Substitutions in a minibinder against a CMP/dCMP-type deaminase domain

The starting design is a 70-residue minibinder that lays its first strand alongside the last strand of its target, a CMP/dCMP-type deaminase domain-containing protein. All structures and binding effects described here are computed predictions, not laboratory measurements.

Target sequence, possibly one domain of the full protein: MSPFDYALEKCKETPHRRGYSRHFCVISTKKGKVISEGRNSYHKTHPLTAKASKRAGKPEKQCICAEVAALLKDRYRKGYRLTVVRLDSKDNPCLSQPCVTCIEVLKSFENIKIVEFST

Starting binder sequence: SLLGKEGYPFIQVRLIPEEDGNIIVVLRPRKGVKLSEEEIKEEFRRMIKRHPEYKRLKELVKEIVVDFNQ

The two are predicted to dock like this:
Amino acid sequence: MSPFDYALEKCKETPHRRGYSRHFCVISTKKGKVISEGRNSYHKTHPLTAKASKRAGKPEKQCICAEVAALLKDRYRKGYRLTVVRLDSKDNPCLSQPCVTCIEVLKSFENIKIVEFST
Amino acid sequence: SLLGKEGYPFIQVRLIPEEDGNIIVVLRPRKGVKLSEEEIKEEFRRMIKRHPEYKRLKELVKEIVVDFNQ
Repeated sequence: MSPFDYALEKCKETPHRRGYSRHFCVISTKKGKVISEGRNSYHKTHPLTAKASKRAGKPEKQCICAEVAALLKDRYRKGYRLTVVRLDSKDNPCLSQPCVTCIEVLKSFENIKIVEFST
Repeated sequence: SLLGKEGYPFIQVRLIPEEDGNIIVVLRPRKGVKLSEEEIKEEFRRMIKRHPEYKRLKELVKEIVVDFNQ
């Protein structure tokens, strides 16, 4: 199972709630082994998200995105690929467009060589 | 299936940064898409234009490749 397909399956485990988007991120090795994962939170914040959001002109966005949650769990920076997905209310893949955090991550986490997202 | 009116002819976008700081984009098309490779690439360009906060991504894209092998 690819990291992308795995992330989609994991994202489906979160029930749809009106007003809440469902994002899931996995970090995998070059050979495709999933080594960390995370989902977005509407109540938890983190300085990494806050710093990236300020650089992107959205200083109010401080809640942990799925990418940050997964990156924090890759403690030894063994990740090679970052995969983020989103599901709509009908469990169809939809645009998980990397937030400005993902663009900044490409510059700040040099071990991540590939970024993937659903559309 | 495609997402409503905002659906794209690709299900996955992969960004591969190169050492010079430019980015190679690889698109995985949805099954059954009848668009040409160039039409699929143009839909990606339209996608990144819709989001002004990704202006840097647009400037860094060196090459867009469509991967029909899934």

Binder residues Ile11, Val13 and Leu15 pair backbone to backbone with target residues Thr119, Phe117 and Val115, respectively. At either end of this stretch, the binder's Phe10 meets target Thr119 and its Pro17 meets target Lys113. Away from the strand, binder Met47 rests on target Phe117, and binder Tyr54 on target Gln97.

Each mutant is made from, and compared with, the best design so far, called the incumbent. The starting design holds that place first.

1. Q: Does L15V make the binder–target association less stable? A: No, predicted stability is about the same. Leu15, in the binder's first strand, hydrogen-bonds to the backbone of target Val115 and leans on target Phe117. The shorter valine keeps the backbone bond but no longer reaches the ring, which suggests that this side-chain contact is dispensable. The starting design remains the incumbent.

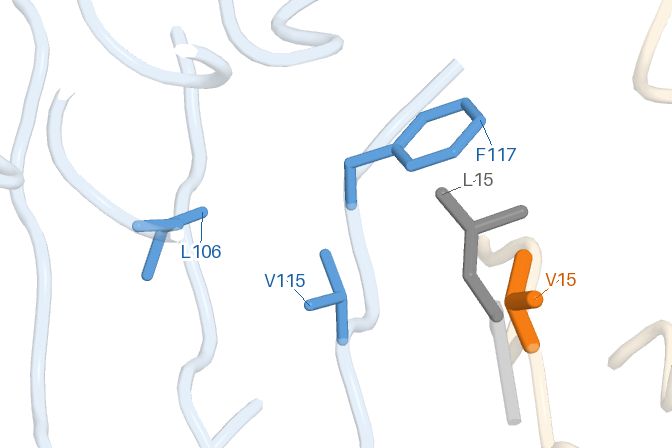
L15V is shown with the old side chain in gray, the new one in orange, and target residues Leu106, Val115 and Phe117 in blue. These views use one predicted model apiece and draw its polar contacts as dashes; only those that persist from model to model count as bonds in the text.

2. Q: Is R30K likely to make the binder stickier toward the target? A: No, binding is predicted to be essentially unchanged. From a binder loop, Arg30 donates a hydrogen bond to the backbone of target Thr119. Lysine keeps the positive charge but only grazes that residue, so the bond appears to contribute little. Arg30 stays.

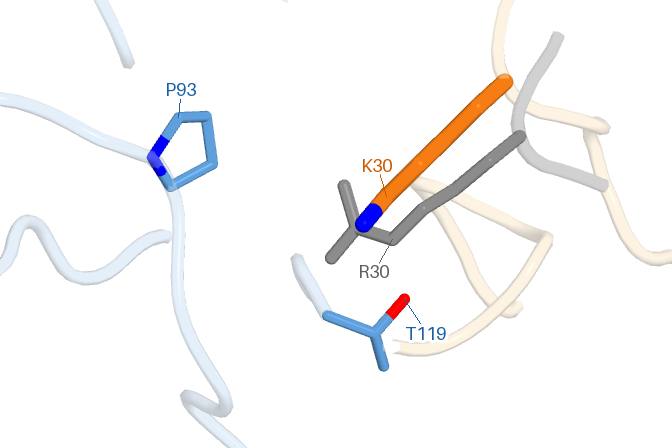
R30K is shown with target Pro93 and Thr119.

3. Q: Should the L3K mutant be considered a downgrade from the incumbent? A: No, it is modelled as essentially a lateral move. Position 3 lies in the binder's opening loop, where neither leucine nor lysine makes lasting contact with the target. That probably explains why trading a greasy side chain for a charged one matters so little. The substitution is not kept.

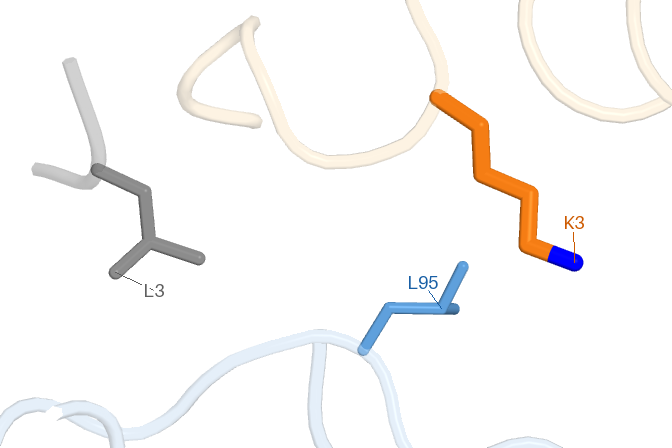
L3K is shown with target Leu95, the old binder overlaid on the new pose.

4. Q: Does V13T make the association less stable? A: No, computed stability is about the same. Threonine resembles valine in shape, and it preserves this strand position's backbone pairing and packing with target Phe117 while adding a hydrogen bond to target Thr119. Elsewhere, binder Gln12 bonds to target Glu116, binder Arg30 bonds to the backbone of target Pro93, and binder Met47 touches target Thr119. The new polar contacts may only repay the cost of shedding water. Val13 stays.

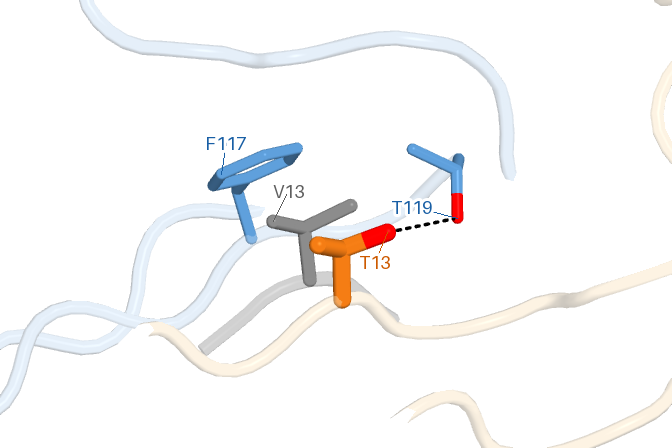
V13T is shown with target Phe117 and Thr119.

5. Q: Is I11F likely to make the binder stickier? A: No, it is predicted to be far less sticky. Ile11, at the start of the binder's strand, fits against target Pro93 while its backbone bonds to target Thr119. The mutant cannot be placed reliably on the target, so its contacts are unknown. One plausible reading is that the bulky ring does not fit beside target Pro93 and disrupts the strand pairing. Ile11 stays.

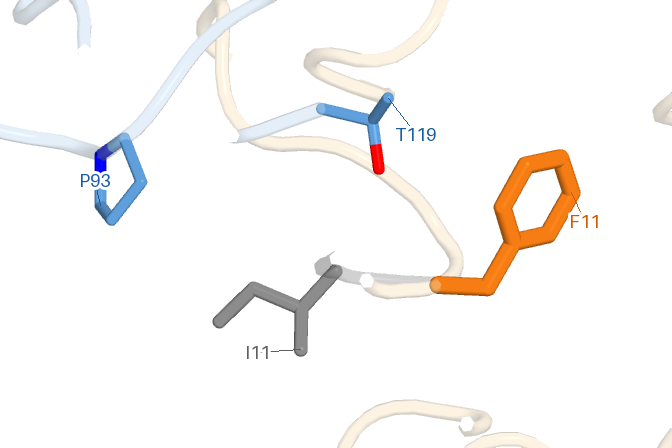
I11F is shown with target Pro93 and Thr119, the mutant overlaid on the earlier design's pose.

6. Q: Does the S1N mutant count as a downgrade from the incumbent? A: No, the prediction is a sideways step. The binder's first residue has no settled contact with the target as either serine or asparagine, so this exchange of small polar side chains has little to act on. The incumbent is unchanged.

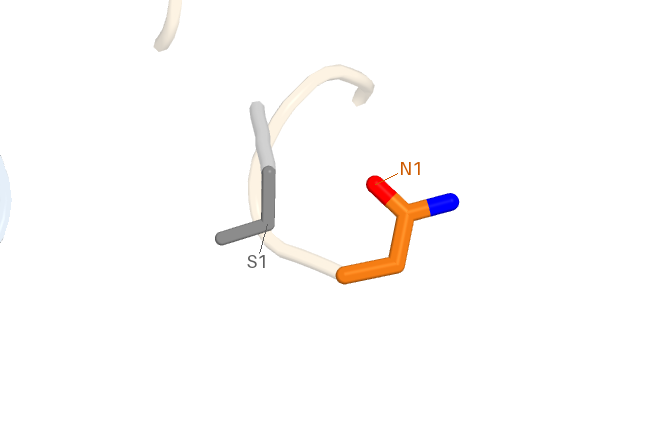
S1N is shown with the old binder overlaid on the new pose and no target residue near enough to draw.

7. Q: Does Y54F make the association less stable? A: No, the association is predicted to become more stable. Tyr54, in a binder loop, rests on target Gln97. Phenylalanine keeps that contact and also reaches target Leu95 and Phe117, while binder Gln12 gains a hydrogen bond to target Glu116. Removing the hydroxyl probably lets the ring settle against nonpolar side chains without burying a polar group. The Gln12 bond is a weaker explanation, since it also appears with V13T to no clear benefit. The Y54F mutant becomes the incumbent.

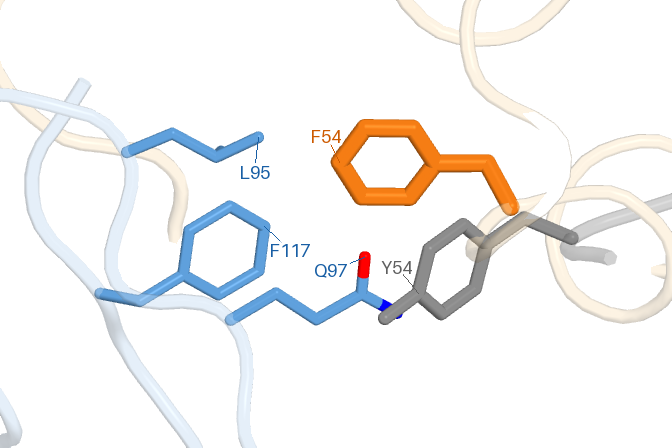
Y54F is shown with target Leu95, Gln97 and Phe117, the old binder overlaid on the new pose.

8. Q: Is L15S likely to make the binder stickier? A: No, it is expected to be less sticky. Serine keeps the backbone bond to target Val115 but loses leucine's contact with target Phe117, while binder Ile16 comes to rest on target Ile114. Valine loses the same ring contact without penalty in the starting design, so that loss alone does not explain the result. More likely, the position needs a nonpolar side chain that favors a strand, and serine is too small and polar. Leu15 stays.

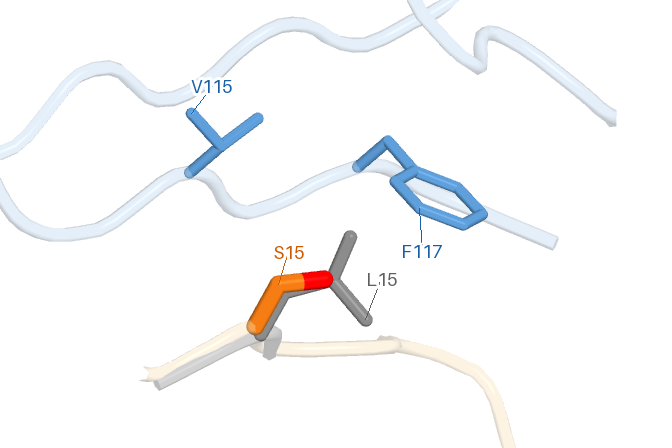
L15S is shown with target Val115 and Phe117.

9. Q: Should F54L be regarded as a downgrade from the incumbent? A: No, it is computed to be essentially a lateral move. Leucine still covers target Leu95 and Gln97, though it gives up target Phe117. An aromatic ring therefore seems unnecessary. Unlike tyrosine, both leucine and phenylalanine lack a hydroxyl and reach target Leu95, which may be what matters here. Phe54 is retained.

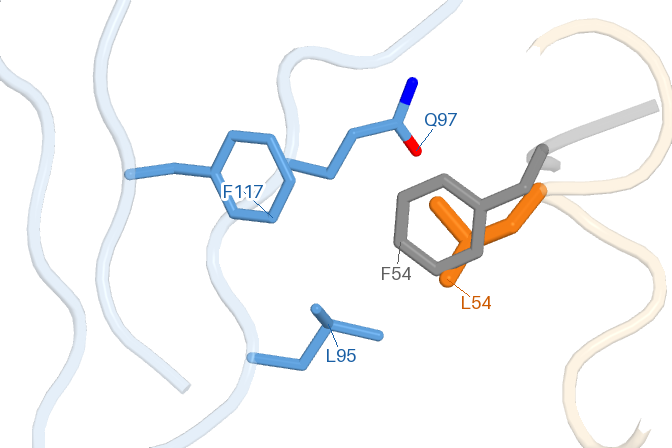
F54L is shown with target Leu95, Gln97 and Phe117.

10. Q: Does Y8F make the association less stable? A: No, modelled stability hardly moves. Tyr8, in the binder's opening loop, only brushes target Thr119, whereas phenylalanine sits against it. The chemical change is the same as in Y54F, but extra contact with a small polar residue at the end of the target chain is apparently worth little. Tyr8 stays.

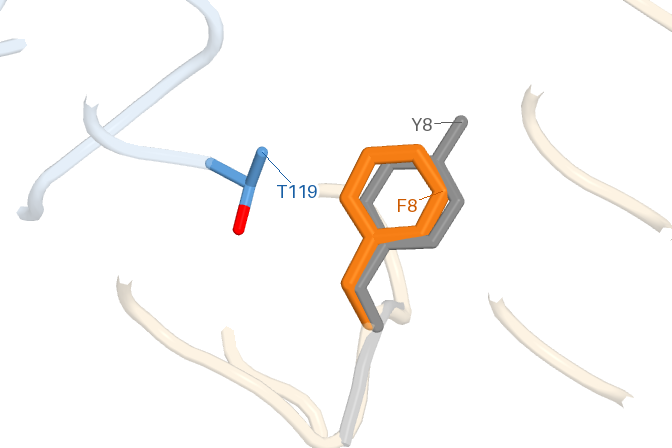
Y8F is shown with target Thr119.

11. Q: Is E6D likely to make the binder stickier? A: No, predicted binding is much the same. Binder Glu6, also in the opening loop, skims target Cys94. The shorter aspartate keeps the negative charge and accepts a hydrogen bond from the backbone of target Leu95. Competition from water or the cost of ordering the loop may cancel any gain. The substitution is set aside.

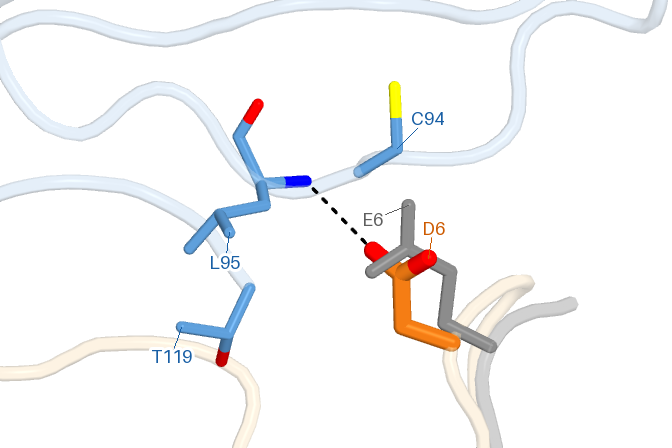
E6D is shown with target Cys94, Leu95 and Thr119.

12. Q: Would E6Q be a downgrade from the incumbent? A: No, it is predicted to be roughly an even trade. Glutamine removes the charge and loses the faint contact with target Cys94, while binder Tyr8 settles against target Thr119. Together with E6D, this suggests that neither the charge nor the contacts of position 6 matter much. Glu6 stays.

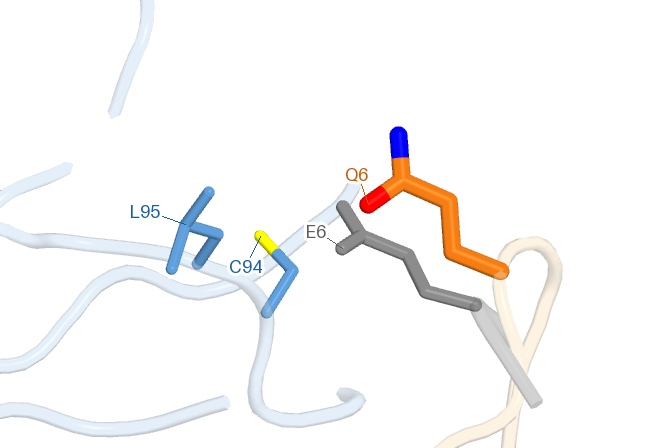
E6Q is shown with target Cys94 and Leu95.

13. Q: Does R14A make the association less stable? A: No, stability is expected to be about the same. On the binder's strand, Arg14 lies across target Ile114 and Glu116 and forms a salt bridge with the latter, but it also sits near the positive charge of target Arg81. Alanine still touches target Glu116 but loses both charge interactions, and binder Ile16 takes up contact with target Ile114. The losses and gains may roughly cancel. Arg14 is retained.

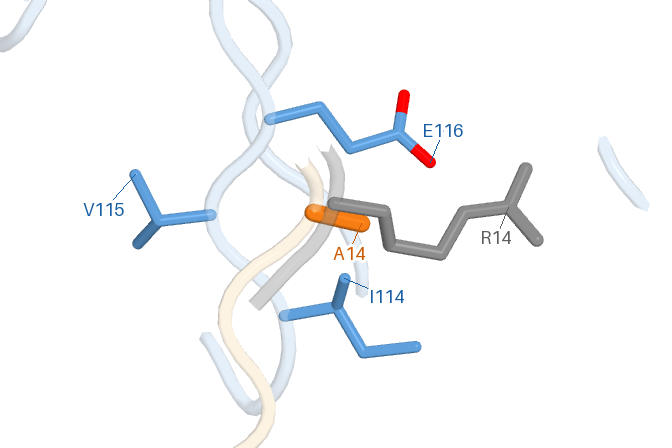
R14A is shown with target Ile114, Val115 and Glu116.

14. Q: Is V13I likely to make the binder stickier? A: No, computed binding is essentially unchanged. Isoleucine preserves valine's backbone bond and packing with target Phe117 and extends to target Thr119. Valine, threonine and isoleucine all branch at the beta carbon, a shape that suits strands, which may be why they fare alike here. Val13 stays.

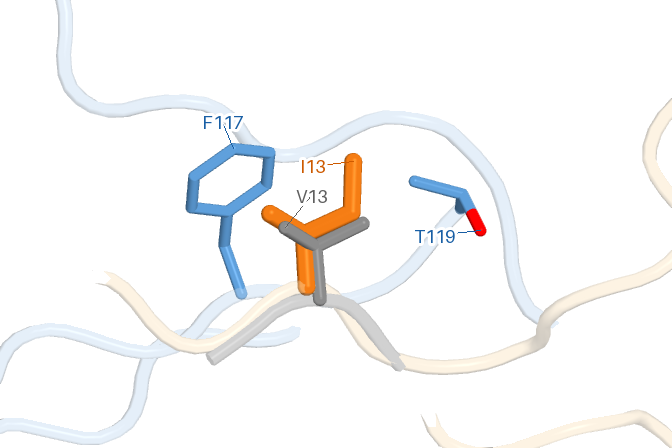
V13I is shown with target Phe117 and Thr119.

15. Q: Should the F10H mutant be considered a downgrade from the incumbent? A: Yes, it is predicted to be a large downgrade. Phe10, just ahead of the binder's strand, presses against target Thr119 and hydrogen-bonds to it through its own backbone. With histidine, no trustworthy arrangement of the complex emerges, leaving no new contacts to compare. The larger, less polar phenyl ring may hold this end of the strand in position, though the contacts cannot establish that. Phe10 stays.

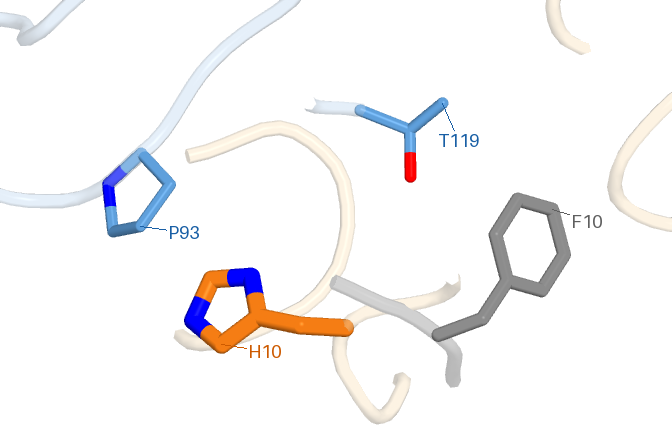
F10H is shown with target Pro93 and Thr119.

16. Q: Does L15V, now combined with binder Phe54, make the association less stable? A: No, predicted stability is again about the same. Valine keeps the backbone bond to target Val115 and loses contact with target Phe117, while binder Ile16 meets target Ile114. These are the same contact changes that serine produces in the same incumbent, which strengthens the inference that serine's penalty comes from its own chemistry. Leu15 is retained.

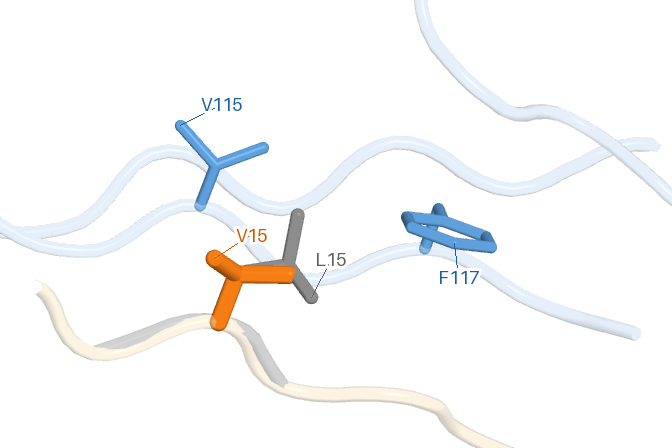
L15V is shown with target Val115 and Phe117.

17. Q: Is Y8W likely to make the binder stickier? A: No, modelled binding stays about level. Tyrosine's glancing contact with target Thr119 disappears, and the larger tryptophan finds no lasting partner on the target. All the aromatic residues tried here perform similarly, so this loop position seems peripheral to the interface. Tyr8 stays.

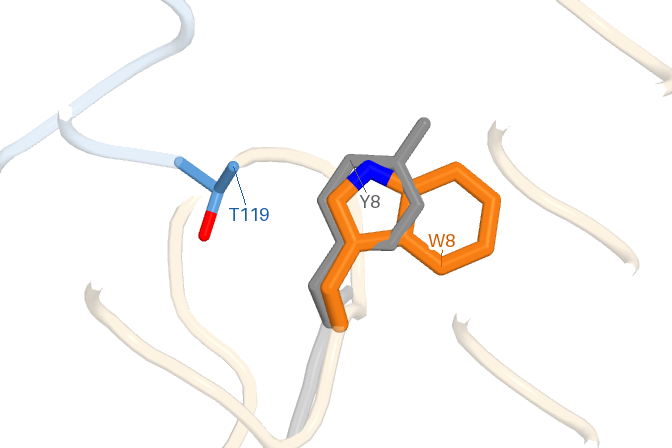
Y8W is shown with target Thr119.

18. Q: Should the P17A mutant be considered a downgrade from the incumbent? A: No, it is predicted to be a large upgrade. In the incumbent, Pro17, at the far end of the binder's strand, only grazes target Lys113. Proline has no backbone NH to donate, whereas alanine does. Ala17 forms a backbone-to-backbone hydrogen bond with target Lys113 and nestles against both that residue and target Leu106. Binder Leu15, Met47 and Leu60 also pick up contacts with target Cys102, Phe117 and Ile103, respectively, while binder Phe54 lets go of target Gln97. The longer strand pairing probably helps seat the binder against the target's helix. This mutant becomes the incumbent.

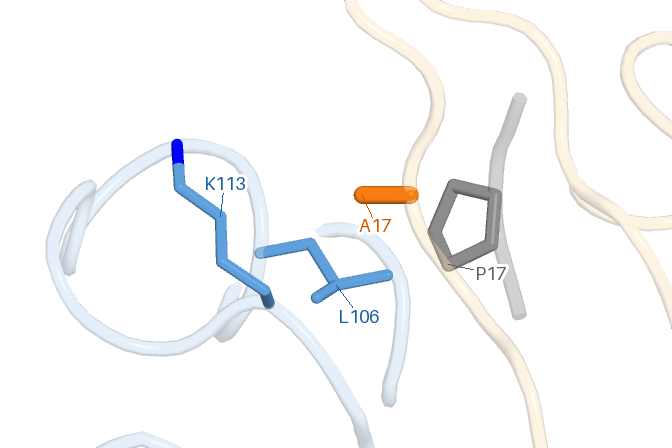
P17A is shown with target Leu106 and Lys113.

The best design overall is Y54F+P17A. It is predicted to bind far better than the starting design, and its interface is modelled with confidence.

Final binder sequence: SLLGKEGYPFIQVRLIAEEDGNIIVVLRPRKGVKLSEEEIKEEFRRMIKRHPEFKRLKELVKEIVVDFNQ

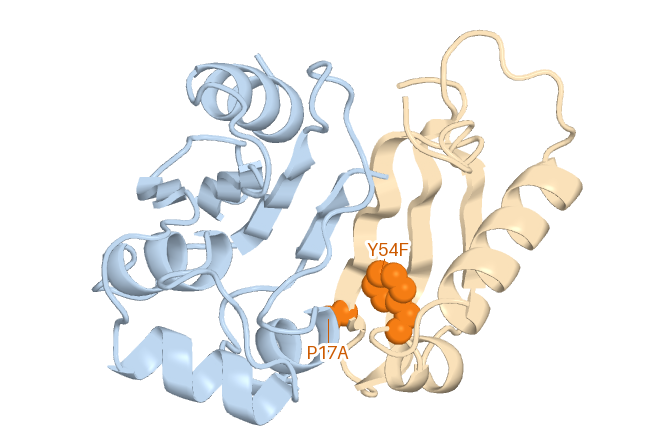
The whole final complex is shown with the target in pale blue, the binder in pale orange, and the side chains changed by Y54F+P17A as orange spheres.

For this target, the predictions favor a binder strand that pairs all the way from target Lys113 to Thr119, through the backbones of binder positions 11, 13, 15 and 17. At one end, they favor alanine at 17, with its free backbone NH. At the other, they favor keeping binder Phe10 and Ile11, although only one alternative to each is tested. In between, beta-branched residues serve at 13, and nonpolar leucine or valine at 15.

Beside the strand, they favor nonpolar cover for target Leu95, Ile103 and Phe117. Phenylalanine or leucine suits binder position 54, and in the final design binder Met47, Leu57 and Leu60 also lie on this surface.

The choices to avoid are proline at binder position 17, histidine at 10, a bulky ring at 11, a small polar residue such as serine at 15, and the tyrosine hydroxyl at 54. The substitutions tried at 1, 3, 6, 8, 14 and 30 barely change predicted binding, even when they add or remove a side-chain hydrogen bond or a salt bridge, so backbone pairing and nonpolar fit appear to deserve attention first.